Scientist: The target is a lysozyme from Liberibacter, possibly just one domain of it: MKFLTQVFKVSPSLIDAGENRISAIGDFVFNLGIARYRGSTLRKRVDVGDWKSASDECKKWCSAGQEKLRGLVLRRKVEADLLLKD

The starting binder is a nanobody: QVQLQESGGGLVQAGGSLRLSCAASGITISTNYAAWYRQTPGKQRERIAIINNRGDILYVDSVKGRFTISRDDAKNTMYLQMNSLIPEDTAVYYCNLISYAGGRRTDFWGRGTQVTVSS

Predicted complex (target, then binder):
Amino acid sequence: MKFLTQVFKVSPSLIDAGENRISAIGDFVFNLGIARYRGSTLRKRVDVGDWKSASDECKKWCSAGQEKLRGLVLRRKVEADLLLKD
Amino acid sequence: QVQLQESGGGLVQAGGSLRLSCAASGITISTNYAAWYRQTPGKQRERIAIINNRGDILYVDSVKGRFTISRDDAKNTMYLQMNSLIPEDTAVYYCNLISYAGGRRTDFWGRGTQVTVSS
Repeated sequence: MKFLTQVFKVSPSLIDAGENRISAIGDFVFNLGIARYRGSTLRKRVDVGDWKSASDECKKWCSAGQEKLRGLVLRRKVEADLLLKD
Repeated sequence: QVQLQESGGGLVQAGGSLRLSCAASGITISTNYAAWYRQTPGKQRERIAIINNRGDILYVDSVKGRFTISRDDAKNTMYLQMNSLIPEDTAVYYCNLISYAGGRRTDFWGRGTQVTVSS
């Protein structure tokens, strides 16, 4: 609950974007942190409702250093799919 | 009281250009979300361009490359530059401001301005 308040402060337009999109961004922020979200291209696409581009941007956040991590790929895929379901 | 006043509409030949203006009072455009919608008879209003308080912009595909949304913060005015107009662009154009103050969405609308593109 408390981190969703931070998400809505950064991206106020999410309040009317639907449960799937709110859940996707909430999960992203829970996993990667609000600072990374705030500075991301993902946030820019979310803020204007460009859900296809937001889904594509979300999928890019799957690495630790230069290594792509399978667990992050799978988590981003779930989030990216939710961004398109509303 | 919040007021939005569109201007700049009119009749134009296909291929021509128009610039729409939306002057705001009682609300600051640059700290809110601002959008242009259009509506043809018998259809729902369609959002065609939006700019947020950080300057992020989205256009619908049908106007990309032809229309440009912008704002002048000193004049508290939003613009829509419309180039390469086609008859399908004929509509009433509305400016819209969206406030998220207090954690809820509030929409403000202008009265609309007619754009008619003749073939």

Where do they meet?

Colleague: On a mostly helical site with two patches. In one, the binder's CDR2 residues Ile50, Asn52 and Leu58 gather around target Val48, while binder Arg54 and Asp56 form salt bridges with target Asp47 and Arg43, respectively. In the other, the binder's CDR3 lays Tyr100 against target Pro12, Ser13 and Ile15, and pairs Arg105 with target Asp16. Binder Tyr33, in CDR1, also rests on target Ser13.

Numbering is sequential along each chain and follows no antibody scheme. The structures and binding effects are all computed, not measured, and may be mistaken.

Scientist: What does the binder mutation I57T do in the first trial?

Colleague: Predicted binding is essentially unchanged. Ile57 in CDR2 only grazes target Val48, and the smaller, polar threonine only grazes target Arg45 and Val48. The parent sequence, meaning the best design so far, stays as it is.

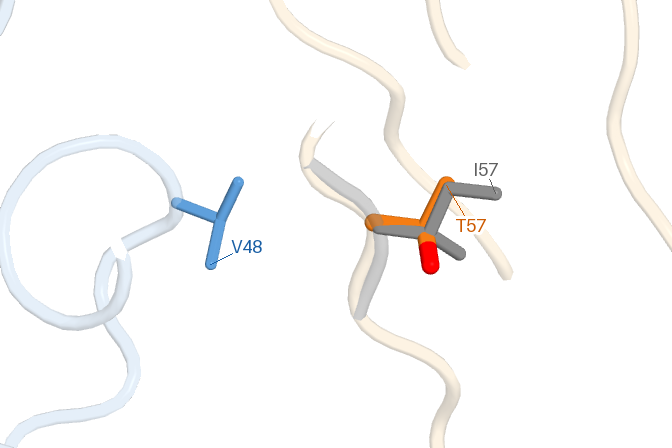
I57T beside target Val48, with the old side chain gray, the new one orange and target residues blue. Dashes in these pictures mark polar contacts in a single prediction; a bond that most other predictions lack is treated as absent in the text.

Scientist: And R105N, in CDR3?

Colleague: The modelled interaction gets much weaker. Arg105 makes a salt bridge with target Asp16, and asparagine has neither its charge nor its reach. That is the likely cause, although the variant cannot be placed reliably, so its contacts are unknown.

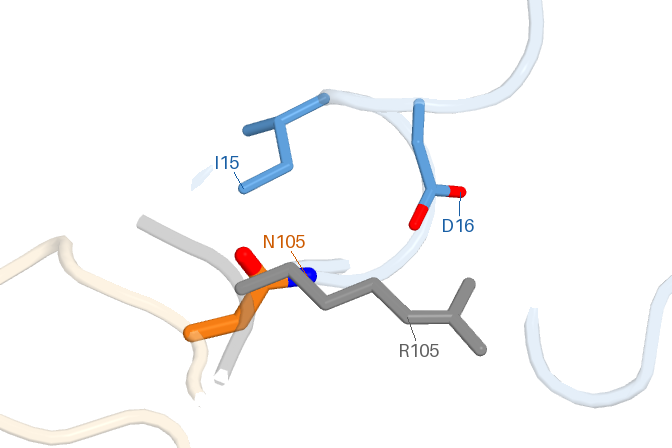
R105N overlaid on the parent pose, with target Ile15 and Asp16.

Scientist: What about L58R, in CDR2?

Colleague: It is predicted to be very harmful. Leu58 sits against target Val48 and Asp50. Arginine might seem a partner for that aspartate, but no dependable pose emerges. A long, charged side chain probably covers the nonpolar valine poorly.

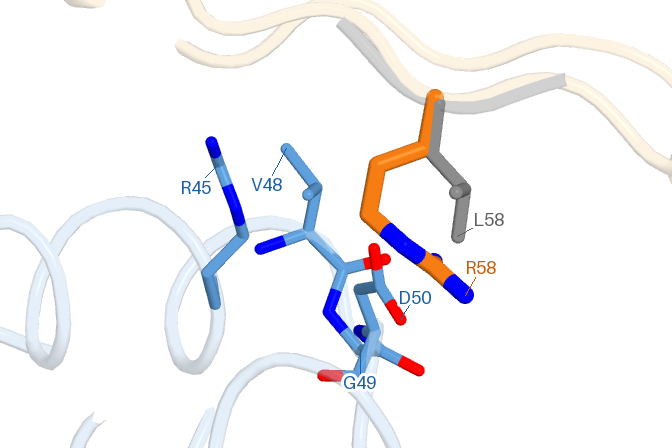
L58R overlaid on the parent pose, with target Arg45, Val48, Gly49 and Asp50.

Scientist: How does Y100L fare?

Colleague: Predicted binding is sharply reduced. The binder's tyrosine spreads over target Pro12, Ser13 and Ile15 and hydrogen-bonds to target Asp16. Leucine's placement is uncertain, but the loss suggests that being hydrophobic is not enough to replace this broad ring.

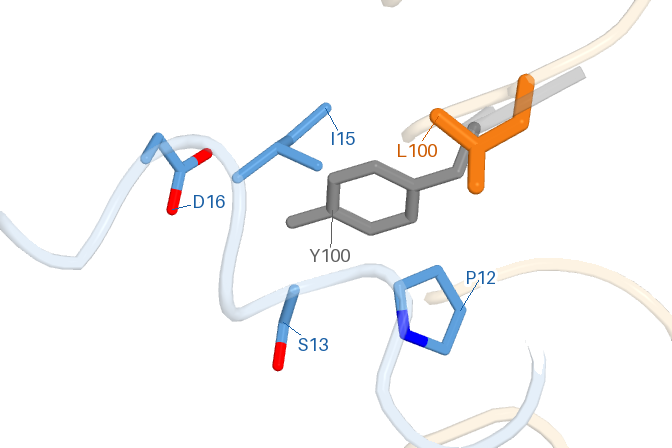
Y100L overlaid on the parent pose, with target Pro12, Ser13, Ile15 and Asp16.

Scientist: What happens with R104N?

Colleague: The modelled interface deteriorates. This CDR3 arginine merely brushes target Ile15, and the variant has no trustworthy pose, so the contacts do not explain the loss.

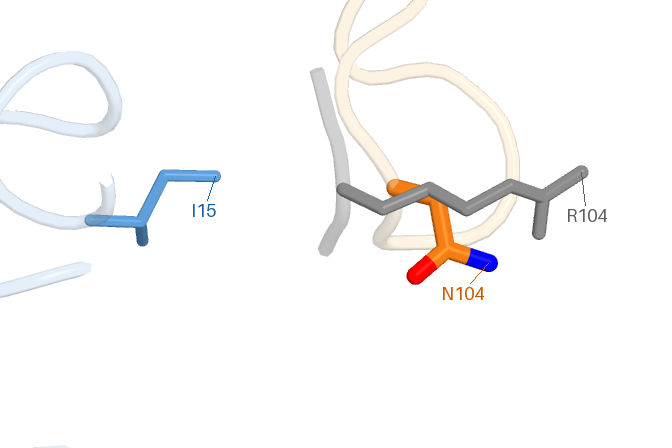
R104N overlaid on the parent pose, with target Ile15.

Scientist: Back in CDR2, what does N52S do?

Colleague: It is predicted to diminish binding. Asn52 lies against target Val48. Serine is also polar but may be too short to fill that space, though the prediction leaves its position unresolved.

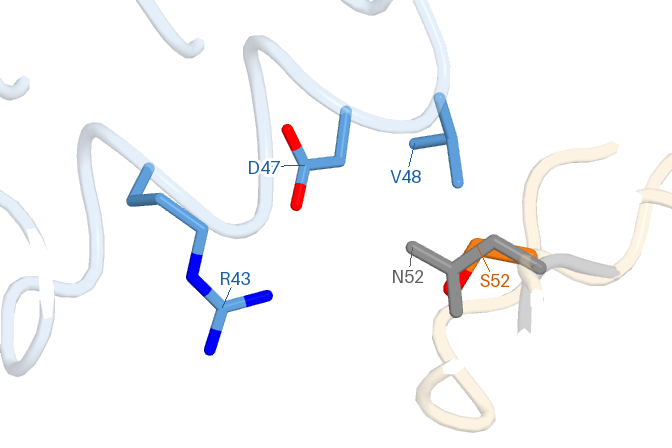
N52S overlaid on the parent pose, with target Arg43, Asp47 and Val48.

Scientist: And Y100R?

Colleague: The modelled interaction gets weaker. Arginine could in principle pair with target Asp16, but there is no reliable structure to support that. It presumably lacks the shape that lets tyrosine cover target Pro12, Ser13 and Ile15.

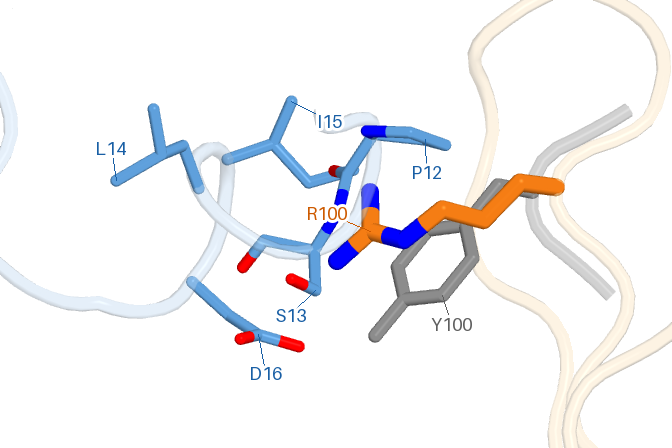
Y100R overlaid on the parent pose, with target Pro12 through Asp16.

Scientist: L58I swaps one isomer for another. What follows?

Colleague: Predicted binding is greatly reduced, and the binder's placement becomes uncertain. Isoleucine branches closer to the backbone than leucine, so the fit against target Val48 and Asp50 seems to depend on shape as well as hydrophobicity.

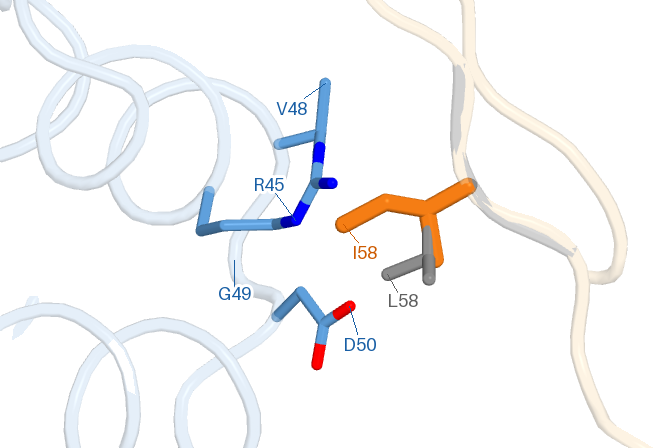
L58I overlaid on the parent pose, with target Arg45, Val48, Gly49 and Asp50.

Scientist: What about G103L, in CDR3?

Colleague: The modelled interface improves. Glycine, with no side chain, scarcely reaches target Ile15, whereas leucine settles against target Phe8. Covering that aromatic surface with a nonpolar group plausibly supplies the gain. G103L joins the parent sequence.

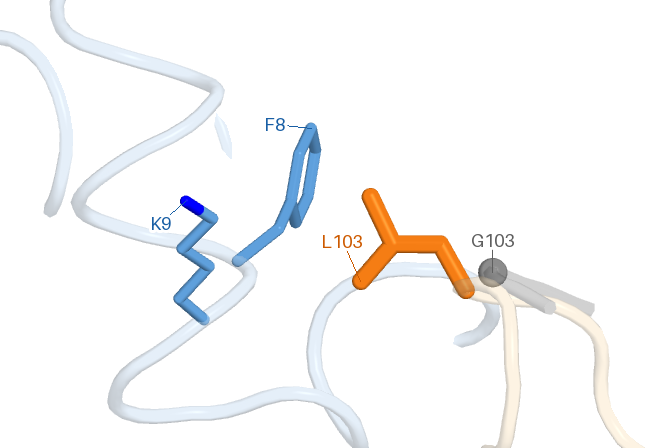
G103L with target Phe8 and Lys9.

Scientist: On that new parent, what does Y100K do?

Colleague: It is predicted to be very harmful, and gives no convincing pose. A thin, flexible lysine probably cannot reproduce the ring's coverage of target Pro12, Ser13 and Ile15. Leucine, arginine and lysine all fall short, which points to a preference for an aromatic side chain.

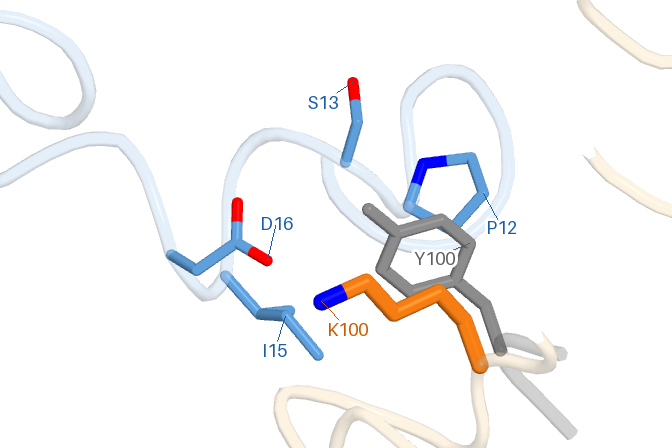
Y100K overlaid on the parent pose, with target Pro12, Ser13, Ile15 and Asp16.

Scientist: How does R105V turn out?

Colleague: The modelled interaction gets far weaker. Its geometry is uncertain, but a short, nonpolar valine cannot keep the salt bridge to target Asp16. As with asparagine, the missing charge pair is the likely reason.

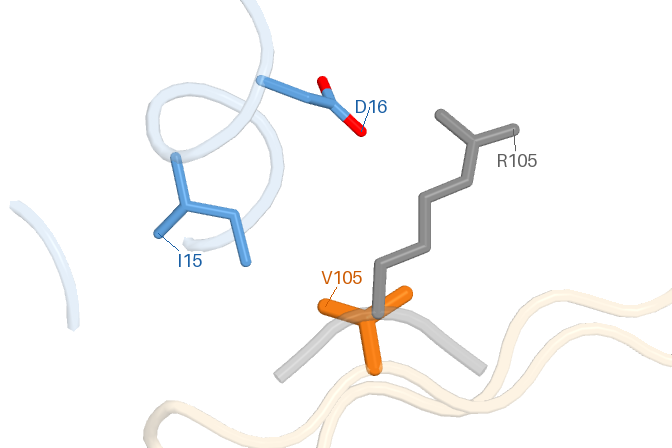
R105V overlaid on the parent pose, with target Ile15 and Asp16.

Scientist: And R105E, at the same position?

Colleague: Predicted binding is again heavily reduced, with no settled pose. Glutamate removes the positive partner of target Asp16 and may repel that residue. Polar, nonpolar and acidic replacements all lose, and the parent keeps Arg105.

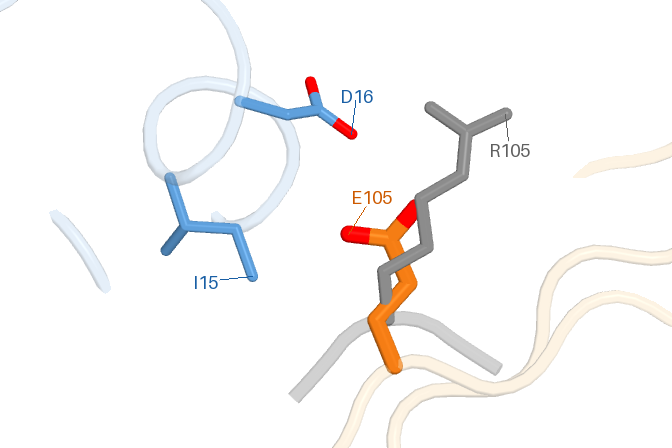
R105E overlaid on the parent pose, with target Ile15 and Asp16.

Scientist: What does G102N do?

Colleague: It is predicted to boost binding. Neither residue at this CDR3 position touches the target consistently. Elsewhere, binder Asn52 gains a hydrogen bond to target Asp47, while binder Tyr100 loses its bond to target Asp16. Replacing a flexible glycine may reshape the loop, but the contacts give no clear explanation. G102N is carried forward with G103L.

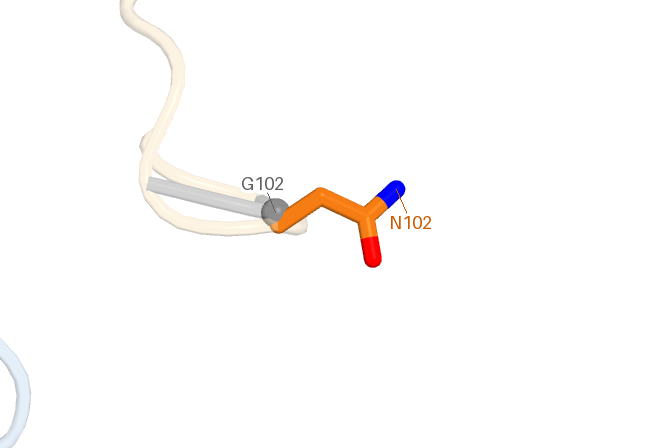
G102N, with no target residue close enough to be drawn.

Scientist: What about D56G, in CDR2?

Colleague: The modelled interface deteriorates badly. Asp56 forms a salt bridge with target Arg43 and leans on target Lys44, despite the like charge of target Asp47 nearby. Glycine only skims target Val48, and binder Arg47 and Ile50 lose their contacts with that valine.

Binder Asn52 shifts its hydrogen bond to the backbone of target Asp47, binder Tyr100 regains its bond to target Asp16, and binder Leu103 reaches target Ile15. These apparently cannot make up for the losses.

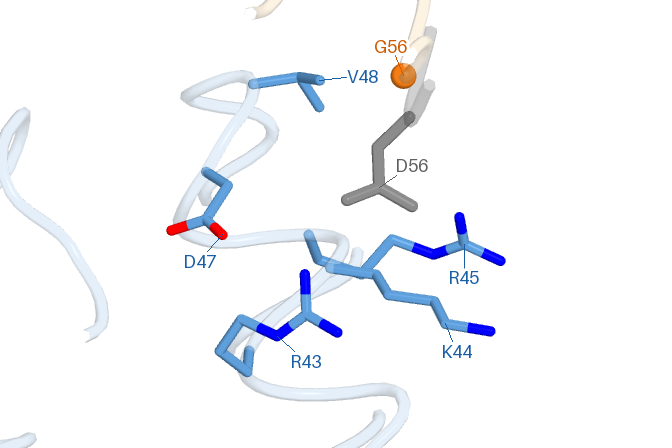
D56G with target Arg43, Lys44, Arg45, Asp47 and Val48.

Scientist: How does I57T behave on the current parent?

Colleague: This time predicted binding is improved. Isoleucine makes only glancing contact with target Arg45 and Val48, whereas Thr57 hydrogen-bonds through its backbone to that arginine. Binder Tyr33 and Asn52 also gain packing against target Asp47. Since the same mutation is neutral in the starting design, its benefit appears to depend on one or both CDR3 changes. It enters the parent sequence.

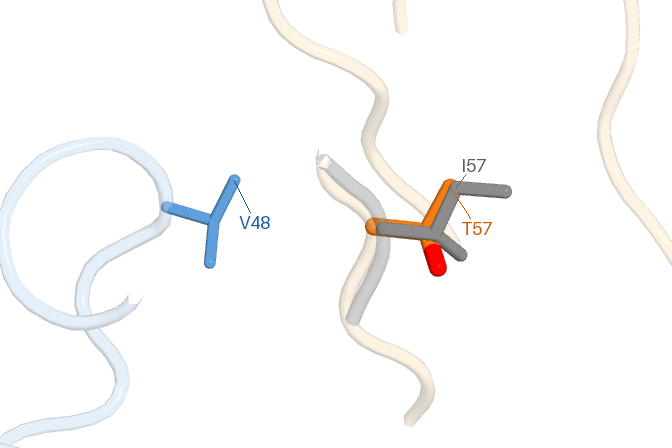
I57T with target Val48.

Scientist: And I50V?

Colleague: The modelled interaction gets much weaker. Binder Ile50 presses against target Val48, which valine, one carbon smaller, hardly reaches. Binder Tyr33 also loses its packing with target Pro12 and Asp47, as does binder Asn52 with Asp47. A small gap here seems to loosen the neighbouring contacts.

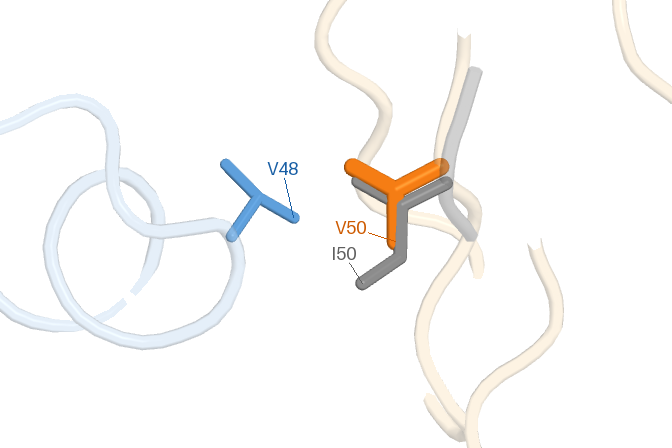
I50V with target Val48.

Scientist: What comes of N52Q?

Colleague: It is predicted to diminish binding greatly. Asn52 now hydrogen-bonds to target Asp47 and nestles against both it and target Val48. Glutamine keeps the amide but adds a carbon, and cannot be positioned with confidence. With the shorter serine also losing, asparagine's length appears to matter.

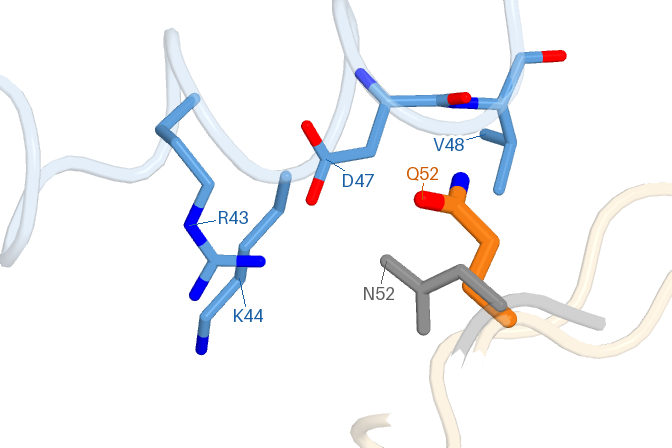
N52Q overlaid on the parent pose, with target Arg43, Lys44, Asp47 and Val48.

Scientist: How about L58H?

Colleague: Predicted binding is reduced. Histidine still lies against target Val48 and Asp50, but binder Tyr33 and Asn52 lose their packing with target Asp47. The flat, more polar ring may fill leucine's place imperfectly, consistent with the shape preference suggested by arginine and isoleucine.

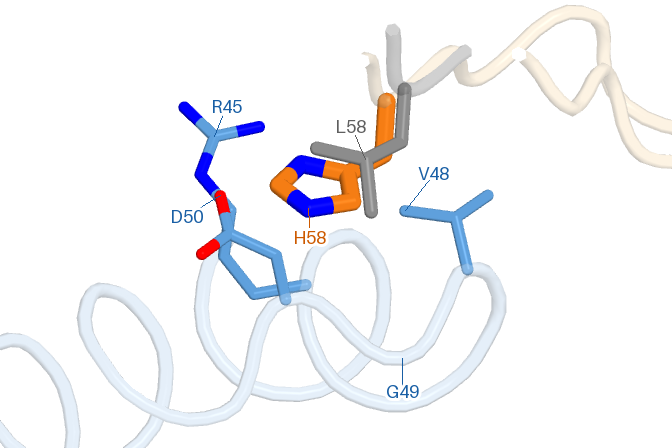
L58H with target Arg45, Val48, Gly49 and Asp50.

Scientist: And Y33V, in CDR1?

Colleague: The modelled interface deteriorates severely. Tyr33 spans both patches, touching target Pro12, Ser13 and Asp47, while valine makes no lasting contact. Binder Asn52 loses its hydrogen bond and packing with target Asp47, and binder Tyr100 leaves target Ile15, though binder Leu103 picks that residue up. The large ring probably helps seat both neighbouring loops.

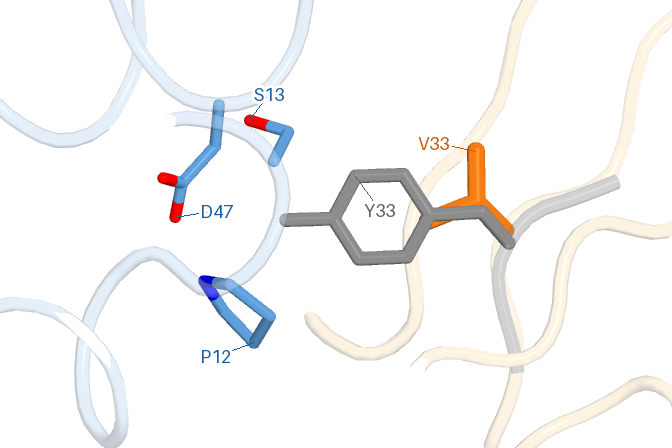
Y33V with target Pro12, Ser13 and Asp47.

Scientist: Which design is best overall?

Colleague: The one carrying I57T+G102N+G103L. Its predicted binding is much improved over the start, and its modelled interface is moderately confident. The sequence is: QVQLQESGGGLVQAGGSLRLSCAASGITISTNYAAWYRQTPGKQRERIAIINNRGDTLYVDSVKGRFTISRDDAKNTMYLQMNSLIPEDTAVYYCNLISYANLRRTDFWGRGTQVTVSS

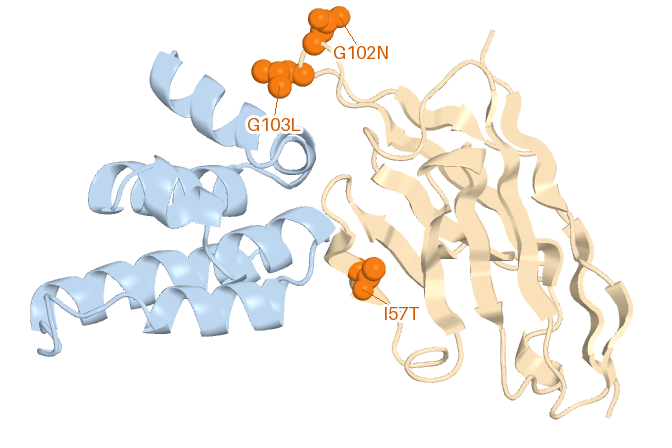
The final complex, with the target pale blue, the binder pale orange and the side chains of I57T+G102N+G103L as orange spheres.

Scientist: So what does this target want from a binder?

Colleague: The predictions favor closely fitting hydrophobic side chains around target Val48, namely binder Ile50 and Leu58, with the short amide of Asn52 meeting target Asp47. They favor broad aromatic rings at binder positions 33 and 100, over target Pro12 and Ser13, although Tyr100's hydrogen bond appears dispensable. They also favor a complementary charge on each patch: binder Asp56 for target Arg43, and binder Arg105 for target Asp16.

The modelled gains come from binder positions that begin with little or no contact: leucine at 103 to cover target Phe8, asparagine at 102 and, with those present, threonine at 57. Light contact is no guarantee of freedom, as binder Arg104 shows. The changes to avoid are removing either of those charge pairs, trading the tyrosines for nonaromatic residues, and altering length or branching around target Val48, where even conservative swaps are predicted to be costly.